Single edits to a minibinder against a DsbD N-terminal domain-containing protein

The target is a protein from a Gemmatimonadota bacterium, annotated as containing the N-terminal domain of the thiol:disulfide interchange protein DsbD. The binder has 74 residues. All structures here are modelled, and every change in binding is a prediction rather than a measurement.

Target sequence: MRLIAALLLVATAACQGPGGRAGGAGRAPLVVFEAGPPLRLMAAPGVRINARLKPALELDGGMVLRFDSPYLTADSAYFAAPPTAALPSGPRRGTLRVSVCPSGERLCRSLEMTVAW

Starting binder sequence: GPEFEVEAIDPDGTKLFALAASEADLATAFRLLRWVIRIRDREEGRRLVYRVFIRRASTGELVREFEMDADSLQ

Predicted structure:
Amino acid sequence: MRLIAALLLVATAACQGPGGRAGGAGRAPLVVFEAGPPLRLMAAPGVRINARLKPALELDGGMVLRFDSPYLTADSAYFAAPPTAALPSGPRRGTLRVSVCPSGERLCRSLEMTVAW
Amino acid sequence: GPEFEVEAIDPDGTKLFALAASEADLATAFRLLRWVIRIRDREEGRRLVYRVFIRRASTGELVREFEMDADSLQ
Repeated sequence: MRLIAALLLVATAACQGPGGRAGGAGRAPLVVFEAGPPLRLMAAPGVRINARLKPALELDGGMVLRFDSPYLTADSAYFAAPPTAALPSGPRRGTLRVSVCPSGERLCRSLEMTVAW
Repeated sequence: GPEFEVEAIDPDGTKLFALAASEADLATAFRLLRWVIRIRDREEGRRLVYRVFIRRASTGELVREFEMDADSLQ
């Protein structure tokens, strides 16, 4: 009774279809979130983090932590060292938003991650 | 949203998080984690072994658990 159920499937275009473009950049992980003291964002090799749009972690309680570093590239557009934020004493869950700028691409992209520690 | 959440925890409780959009992206996530682990080993002055947990983002189901260090062949 239990084995017959499976065969009939639908081609789901869910399949994503389309998008798939150009360097599939949206699929590869580009940033690691380090949940230690301090909180720290580490971009993949060849990826820069936009310093003019500081990364933000919105905690479940509504507090927003900003990530920063005094070490910037010469044009002040990107962090030259991983940006950090102080470890919060409250909720340890939230949504991280960061603008990442892969080398070889003309545009930065917004990345959103739910994190919990 | 991503299909998998990847969490790595060092012996002192420091956690690293990465996402993988699909199963095909897990190898890239492991390579990125290993690269970060190498940086952290250098900062700590010693080799750290991380416990790695892979969870399905939609359900929280633990899919896999293993250990990783800077030299792992993942």

The site spans the target's strand residues Val31 to Glu34, Arg40, Met42 and Met113, with neighboring loop residues such as Arg27, Pro29 and Pro45. The binder's second strand pairs with the target through backbone hydrogen bonds, from Lys15 to target Ala35 and from Phe17 to target Phe33, and its first helix lies across the adjoining surface. Each mutant carries one edit to the template, meaning the best design so far, and is compared with it.

Ala21Glu, in a binder loop, has a positive predicted effect. Alanine only grazes target Arg27, and glutamate grazes both Arg27 and Ala28. Elsewhere, binder Leu32 gains contact with target Leu30, while binder Thr28 loses target Pro29. An acid near an arginine may be welcome, but no salt bridge is seen, so the cause is uncertain. This mutant becomes the template.

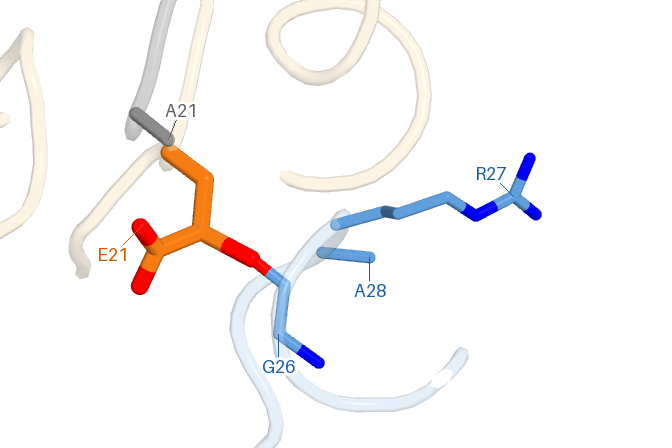
Ala21Glu beside target Gly26, Arg27 and Ala28, with the old side chain in gray, the new one in orange and target residues in blue. These views use one predicted model apiece and draw its polar contacts as dashes; a bond that most other predictions lack is treated as absent in the text.

Glu44Arg, in the first helix, scores above the template and is carried forward. Neither side chain holds a steady contact with the target, although binder Arg40 now rests against target Glu34, already its salt-bridge partner. The charge reversal may act indirectly, through neighboring side chains.

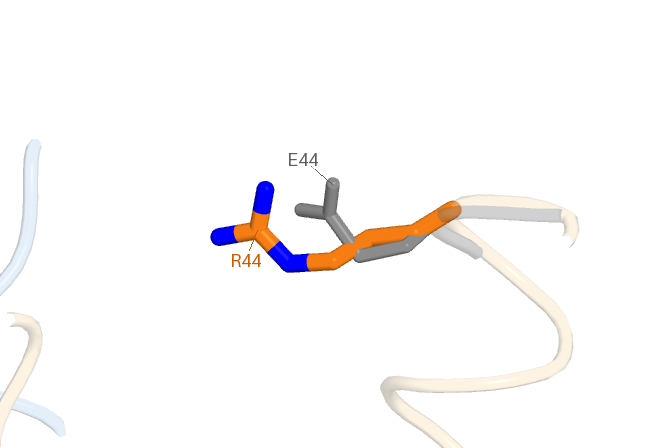
Glu44Arg, with the old binder laid onto the new pose and no target residue close enough to draw.

Glu23Leu, at the start of that helix, is computed to be unfavorable and is dropped. Neither residue engages the target steadily, so contacts do not explain the result. A hydrophobic side chain may be poorly suited to a position that probably faces water.

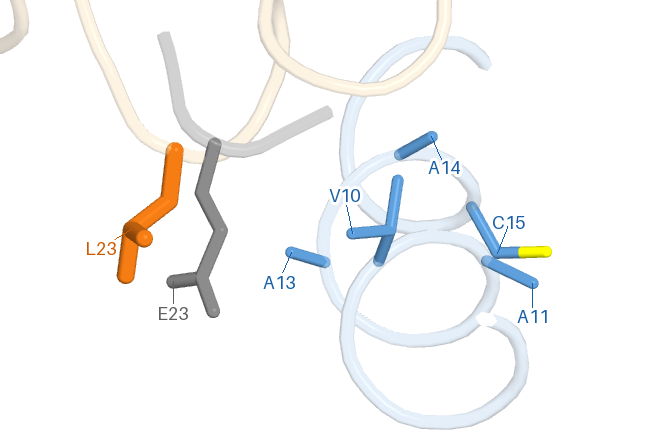
Glu23Leu with target Val10, Ala11 and Ala13 to Cys15.

For Glu43Ala, the predicted effect is strongly negative. The glutamate, late in the first helix, forms a salt bridge with target Arg40, whereas alanine has no lasting contact. Because the binder's own Arg40 lies close to that target arginine, the acid may also offset repulsion between the two positive charges. The template keeps Glu43.

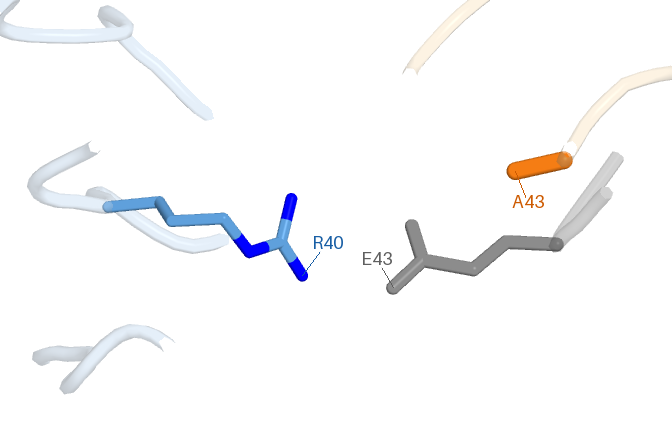
Glu43Ala with target Arg40.

Leu32Met scores far below the template. From the middle of the first helix, leucine sits against target Pro29, Leu30, Val31, Val32 and Ala44. Methionine retains all these partners and adds target Ala43, while binder Ala18 gains target Pro29. Lost contacts are therefore not the explanation, and branched leucine perhaps fits this hydrophobic surface better than a longer, more flexible chain. Leu32 stays.

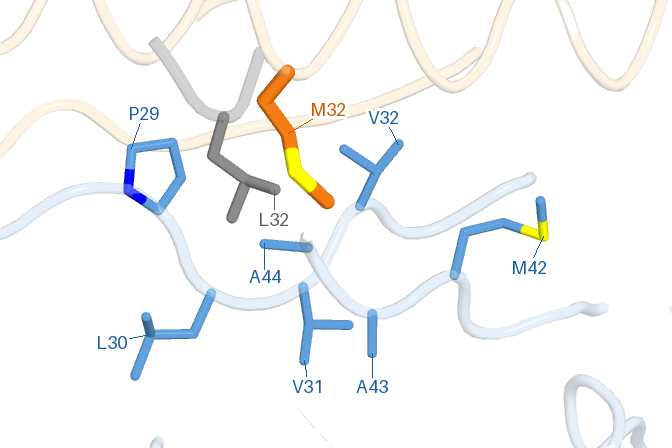
Leu32Met among target Pro29 to Val32 and Met42 to Ala44.

Glu7Lys, in the first strand, has a negative predicted effect and is not kept. The position has no steady target contact before or after. Added positive charge might be unwelcome near an arginine-rich target, but the gain with Glu44Arg argues against a simple rule of net charge.

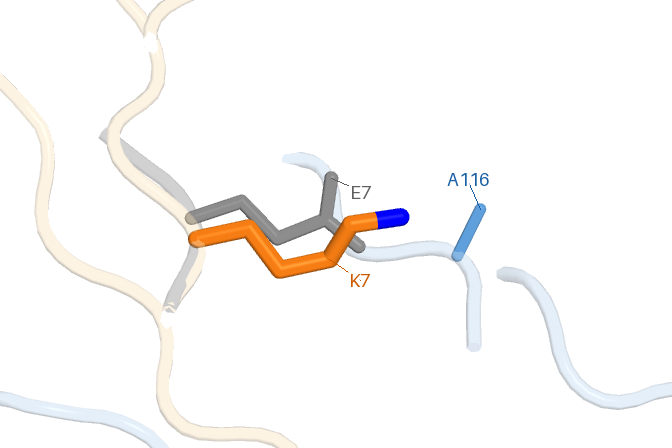
Glu7Lys with target Ala116.

Arg64Ile, in the fourth strand, is computed to be unfavorable. Arginine makes no stable contact with the target, while isoleucine brushes target Ala6. The pose shifts, and binder Phe30 meets target Val10. These new hydrophobic contacts lie outside the main site and bring no net predicted benefit, so Arg64 remains.

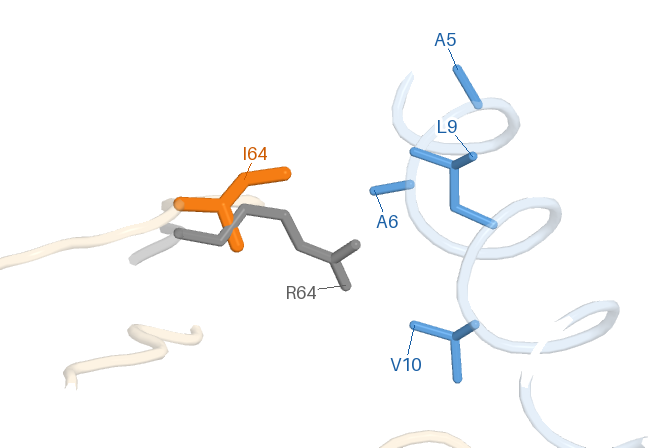
Arg64Ile with target Ala5, Ala6, Leu9 and Val10.

With Ala20Gly, at the end of the second strand, the design scores below the template. Both residues lightly touch target Pro29, but the pose moves and binder Leu33 loses target Val32. Glycine's backbone freedom may loosen the segment that joins strand to helix. The edit is discarded.

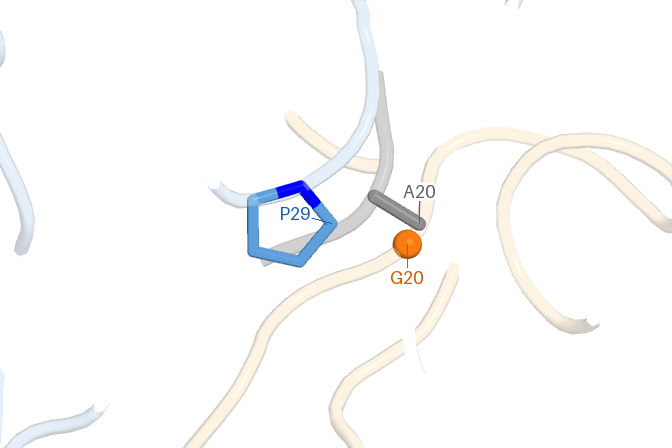
Ala20Gly with target Pro29.

The predicted effect of Ser22Gln is negative, and serine is retained. This loop serine has no steady target partner, and glutamine only just reaches target Arg21, which explains little. Serine often caps the start of a helix, so the cost could arise within the binder.

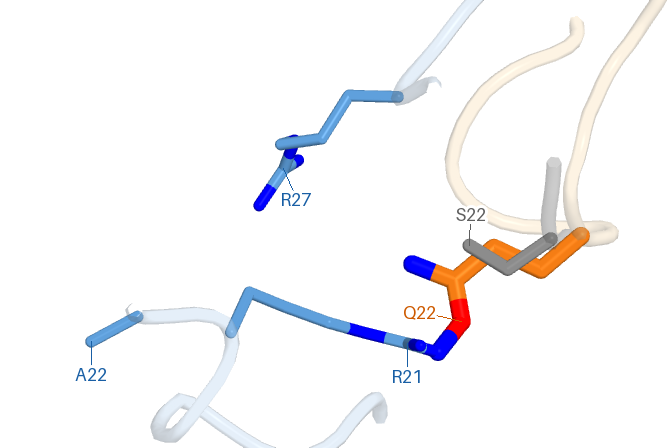
Ser22Gln with target Arg21, Ala22 and Arg27.

Leu16Lys, in the second strand, is computed to be highly unfavorable. Leucine lies against target Val32 and Glu34, whereas lysine forms a salt bridge with Glu34 and gives up Val32. The helix contacts also rearrange: binder Asp25 gains target Gly26 and a hydrogen bond to the Arg27 backbone, and binder Trp35 trades target Ala43 for Met42. Binder Leu32 and Ile39 lose target Leu30 and Met42, respectively. The new charge pair apparently cannot replace hydrophobic packing, and the template keeps leucine.

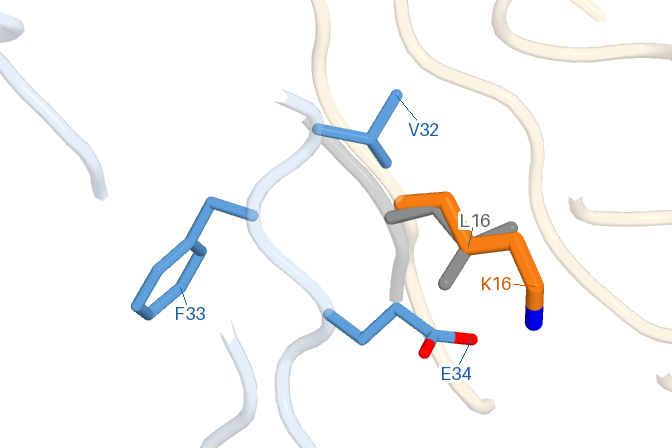
Leu16Lys with target Val32, Phe33 and Glu34.

Arg64Lys scores level with the template, which stays unchanged. Neither basic residue has a steady target contact. Together with the isoleucine mutant, this suggests that the position prefers a long polar or positive side chain without needing arginine specifically.

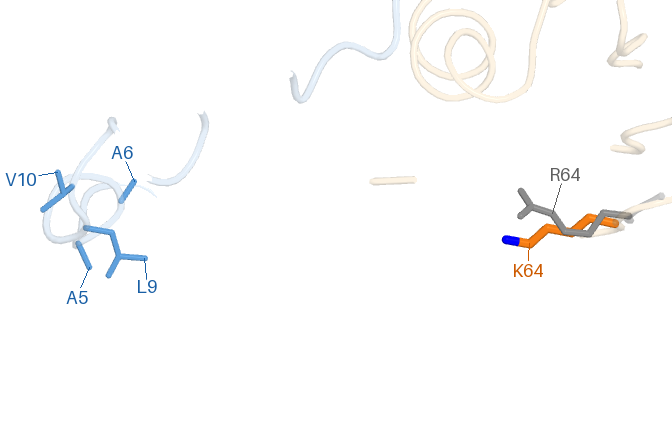
Arg64Lys with target Ala5, Ala6, Leu9 and Val10.

For Glu23Gln, the predicted effect is about neutral, and the edit is not adopted. The pose shifts, but glutamine, like glutamate, stays out of steady contact with the target. Since the charge seems dispensable, the earlier cost of leucine more plausibly reflects lost polarity.

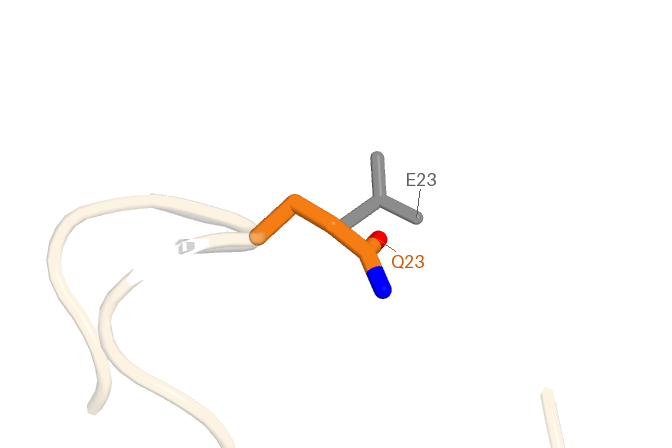
Glu23Gln, with the old binder laid onto the new pose and no target residue near enough to draw.

Val36Ala, in the first helix, scores below the template. Alanine still reaches target Val32 and Met42, as valine does, but the pose shifts and binder Ile39 loses Met42. The bulk of valine probably fills this space and holds the helix in position, and it is retained.

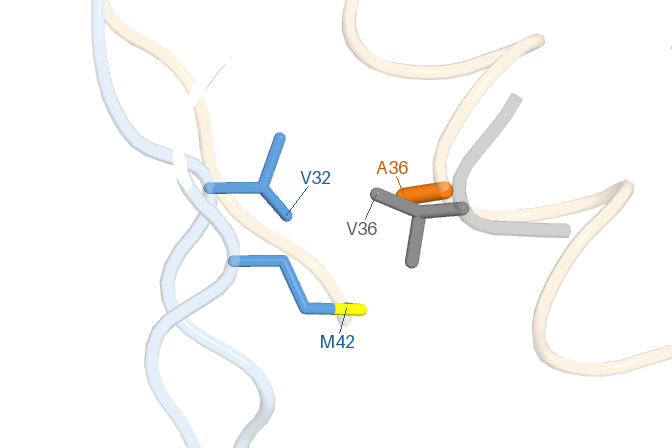
Val36Ala with target Val32 and Met42.

Glu43Tyr has a large negative predicted effect and is rejected. The salt bridge to target Arg40 disappears, and tyrosine finds no steady partner. Binder Arg40 moves away from target Arg40 and no longer rests against target Glu34, while binder Asp25 gains target Gly26 and a hydrogen bond to the Arg27 backbone. A small and a large uncharged residue both score far below glutamate, which points to charge as the requirement.

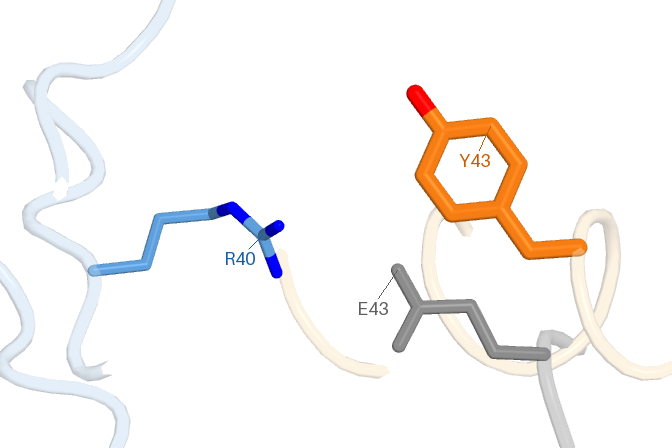
Glu43Tyr with target Arg40.

Ala20Arg is computed to be strongly unfavorable. Arginine presses more fully against target Pro29 than alanine does, and the pose shifts. Binder Leu19 gains backbone hydrogen bonds to target Leu30 and Val31 and packs against the latter, but binder Leu32 loses Leu30. Both glycine and arginine displace the binder, suggesting that alanine's modest size suits this position, and it stays.

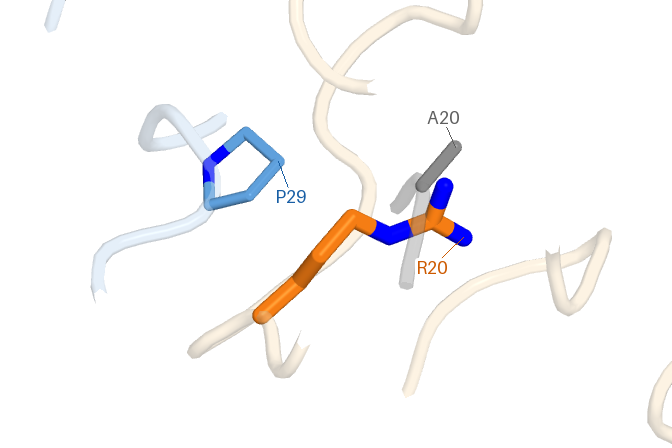
Ala20Arg with target Pro29, the old binder laid onto the new pose.

Glu21Ala, which restores the starting residue, makes no appreciable predicted difference. In the current template glutamate lies against target Arg27, and alanine meets target Gly26 instead. The earlier advantage of glutamate is thus not reproduced with binder Arg44 present, and may be modest or dependent on context. The template keeps Glu21.

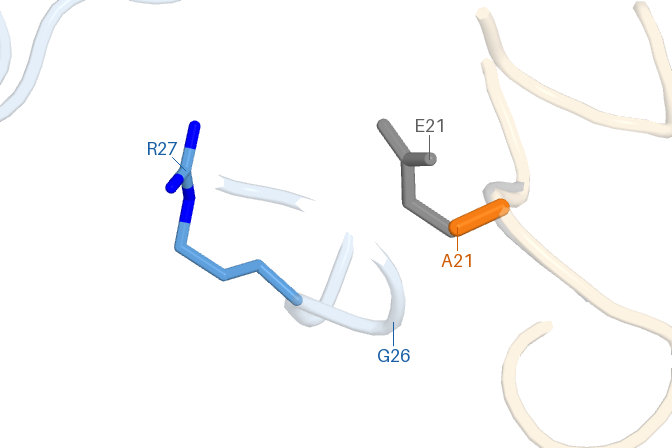
Glu21Ala with target Gly26 and Arg27, the old binder laid onto the new pose.

Ala18Val, in the second strand, scores above the template and replaces it. Alanine makes only glancing contact with target Val31, Val32 and Met113, whereas valine settles against target Pro29. Its branched side chain favors strand geometry and offers more hydrophobic surface to the proline ring, and either property could account for the gain.

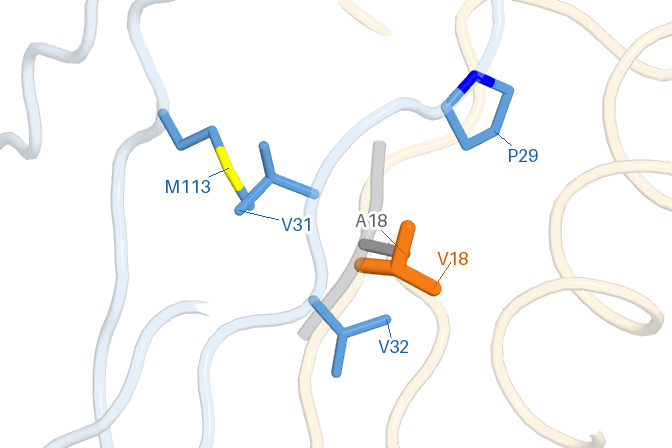
Ala18Val with target Pro29, Val31, Val32 and Met113.

The best design overall combines Ala21Glu, Glu44Arg and Ala18Val. It scores far above the starting binder, and its interface is predicted with confidence.

Final binder sequence: GPEFEVEAIDPDGTKLFVLAESEADLATAFRLLRWVIRIRDRERGRRLVYRVFIRRASTGELVREFEMDADSLQ

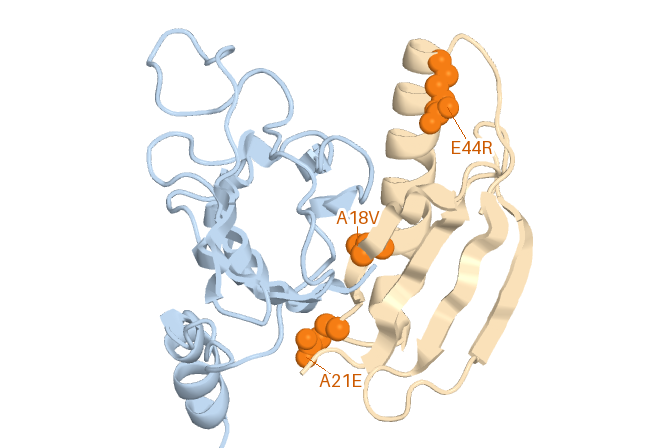
The whole final complex, with the target in pale blue, the binder in pale orange and the side chains that differ from the start as orange spheres.

For this target, the predictions favor a paired strand and a helix that together cover the hydrophobic surface around target Pro29, Val32 and Met42. Binder Lys15 and Phe17 supply the backbone pairing, though neither is varied here. The preferred binder side chains are leucine at 16 against target Val32, valine at 18 against target Pro29, leucine at 32 across the same surface, and valine at 36 between target Val32 and Met42. Beside this patch, an acid at binder position 43 is strongly favored opposite target Arg40, while binder Arg40 pairs with target Glu34.

Around the edge of the binder's interface, the predictions favor alanine at 20, serine at 22, glutamate at 7 and arginine at 44, with weaker support for glutamate at 21. They disfavor hydrophobic residues at binder positions 23 and 64, a charge in place of Leu16, methionine in place of Leu32, a smaller side chain at 36 and loss of the acid at 43. Additional contacts alone are a poor guide, since several mutants gain them and still have weaker predicted binding.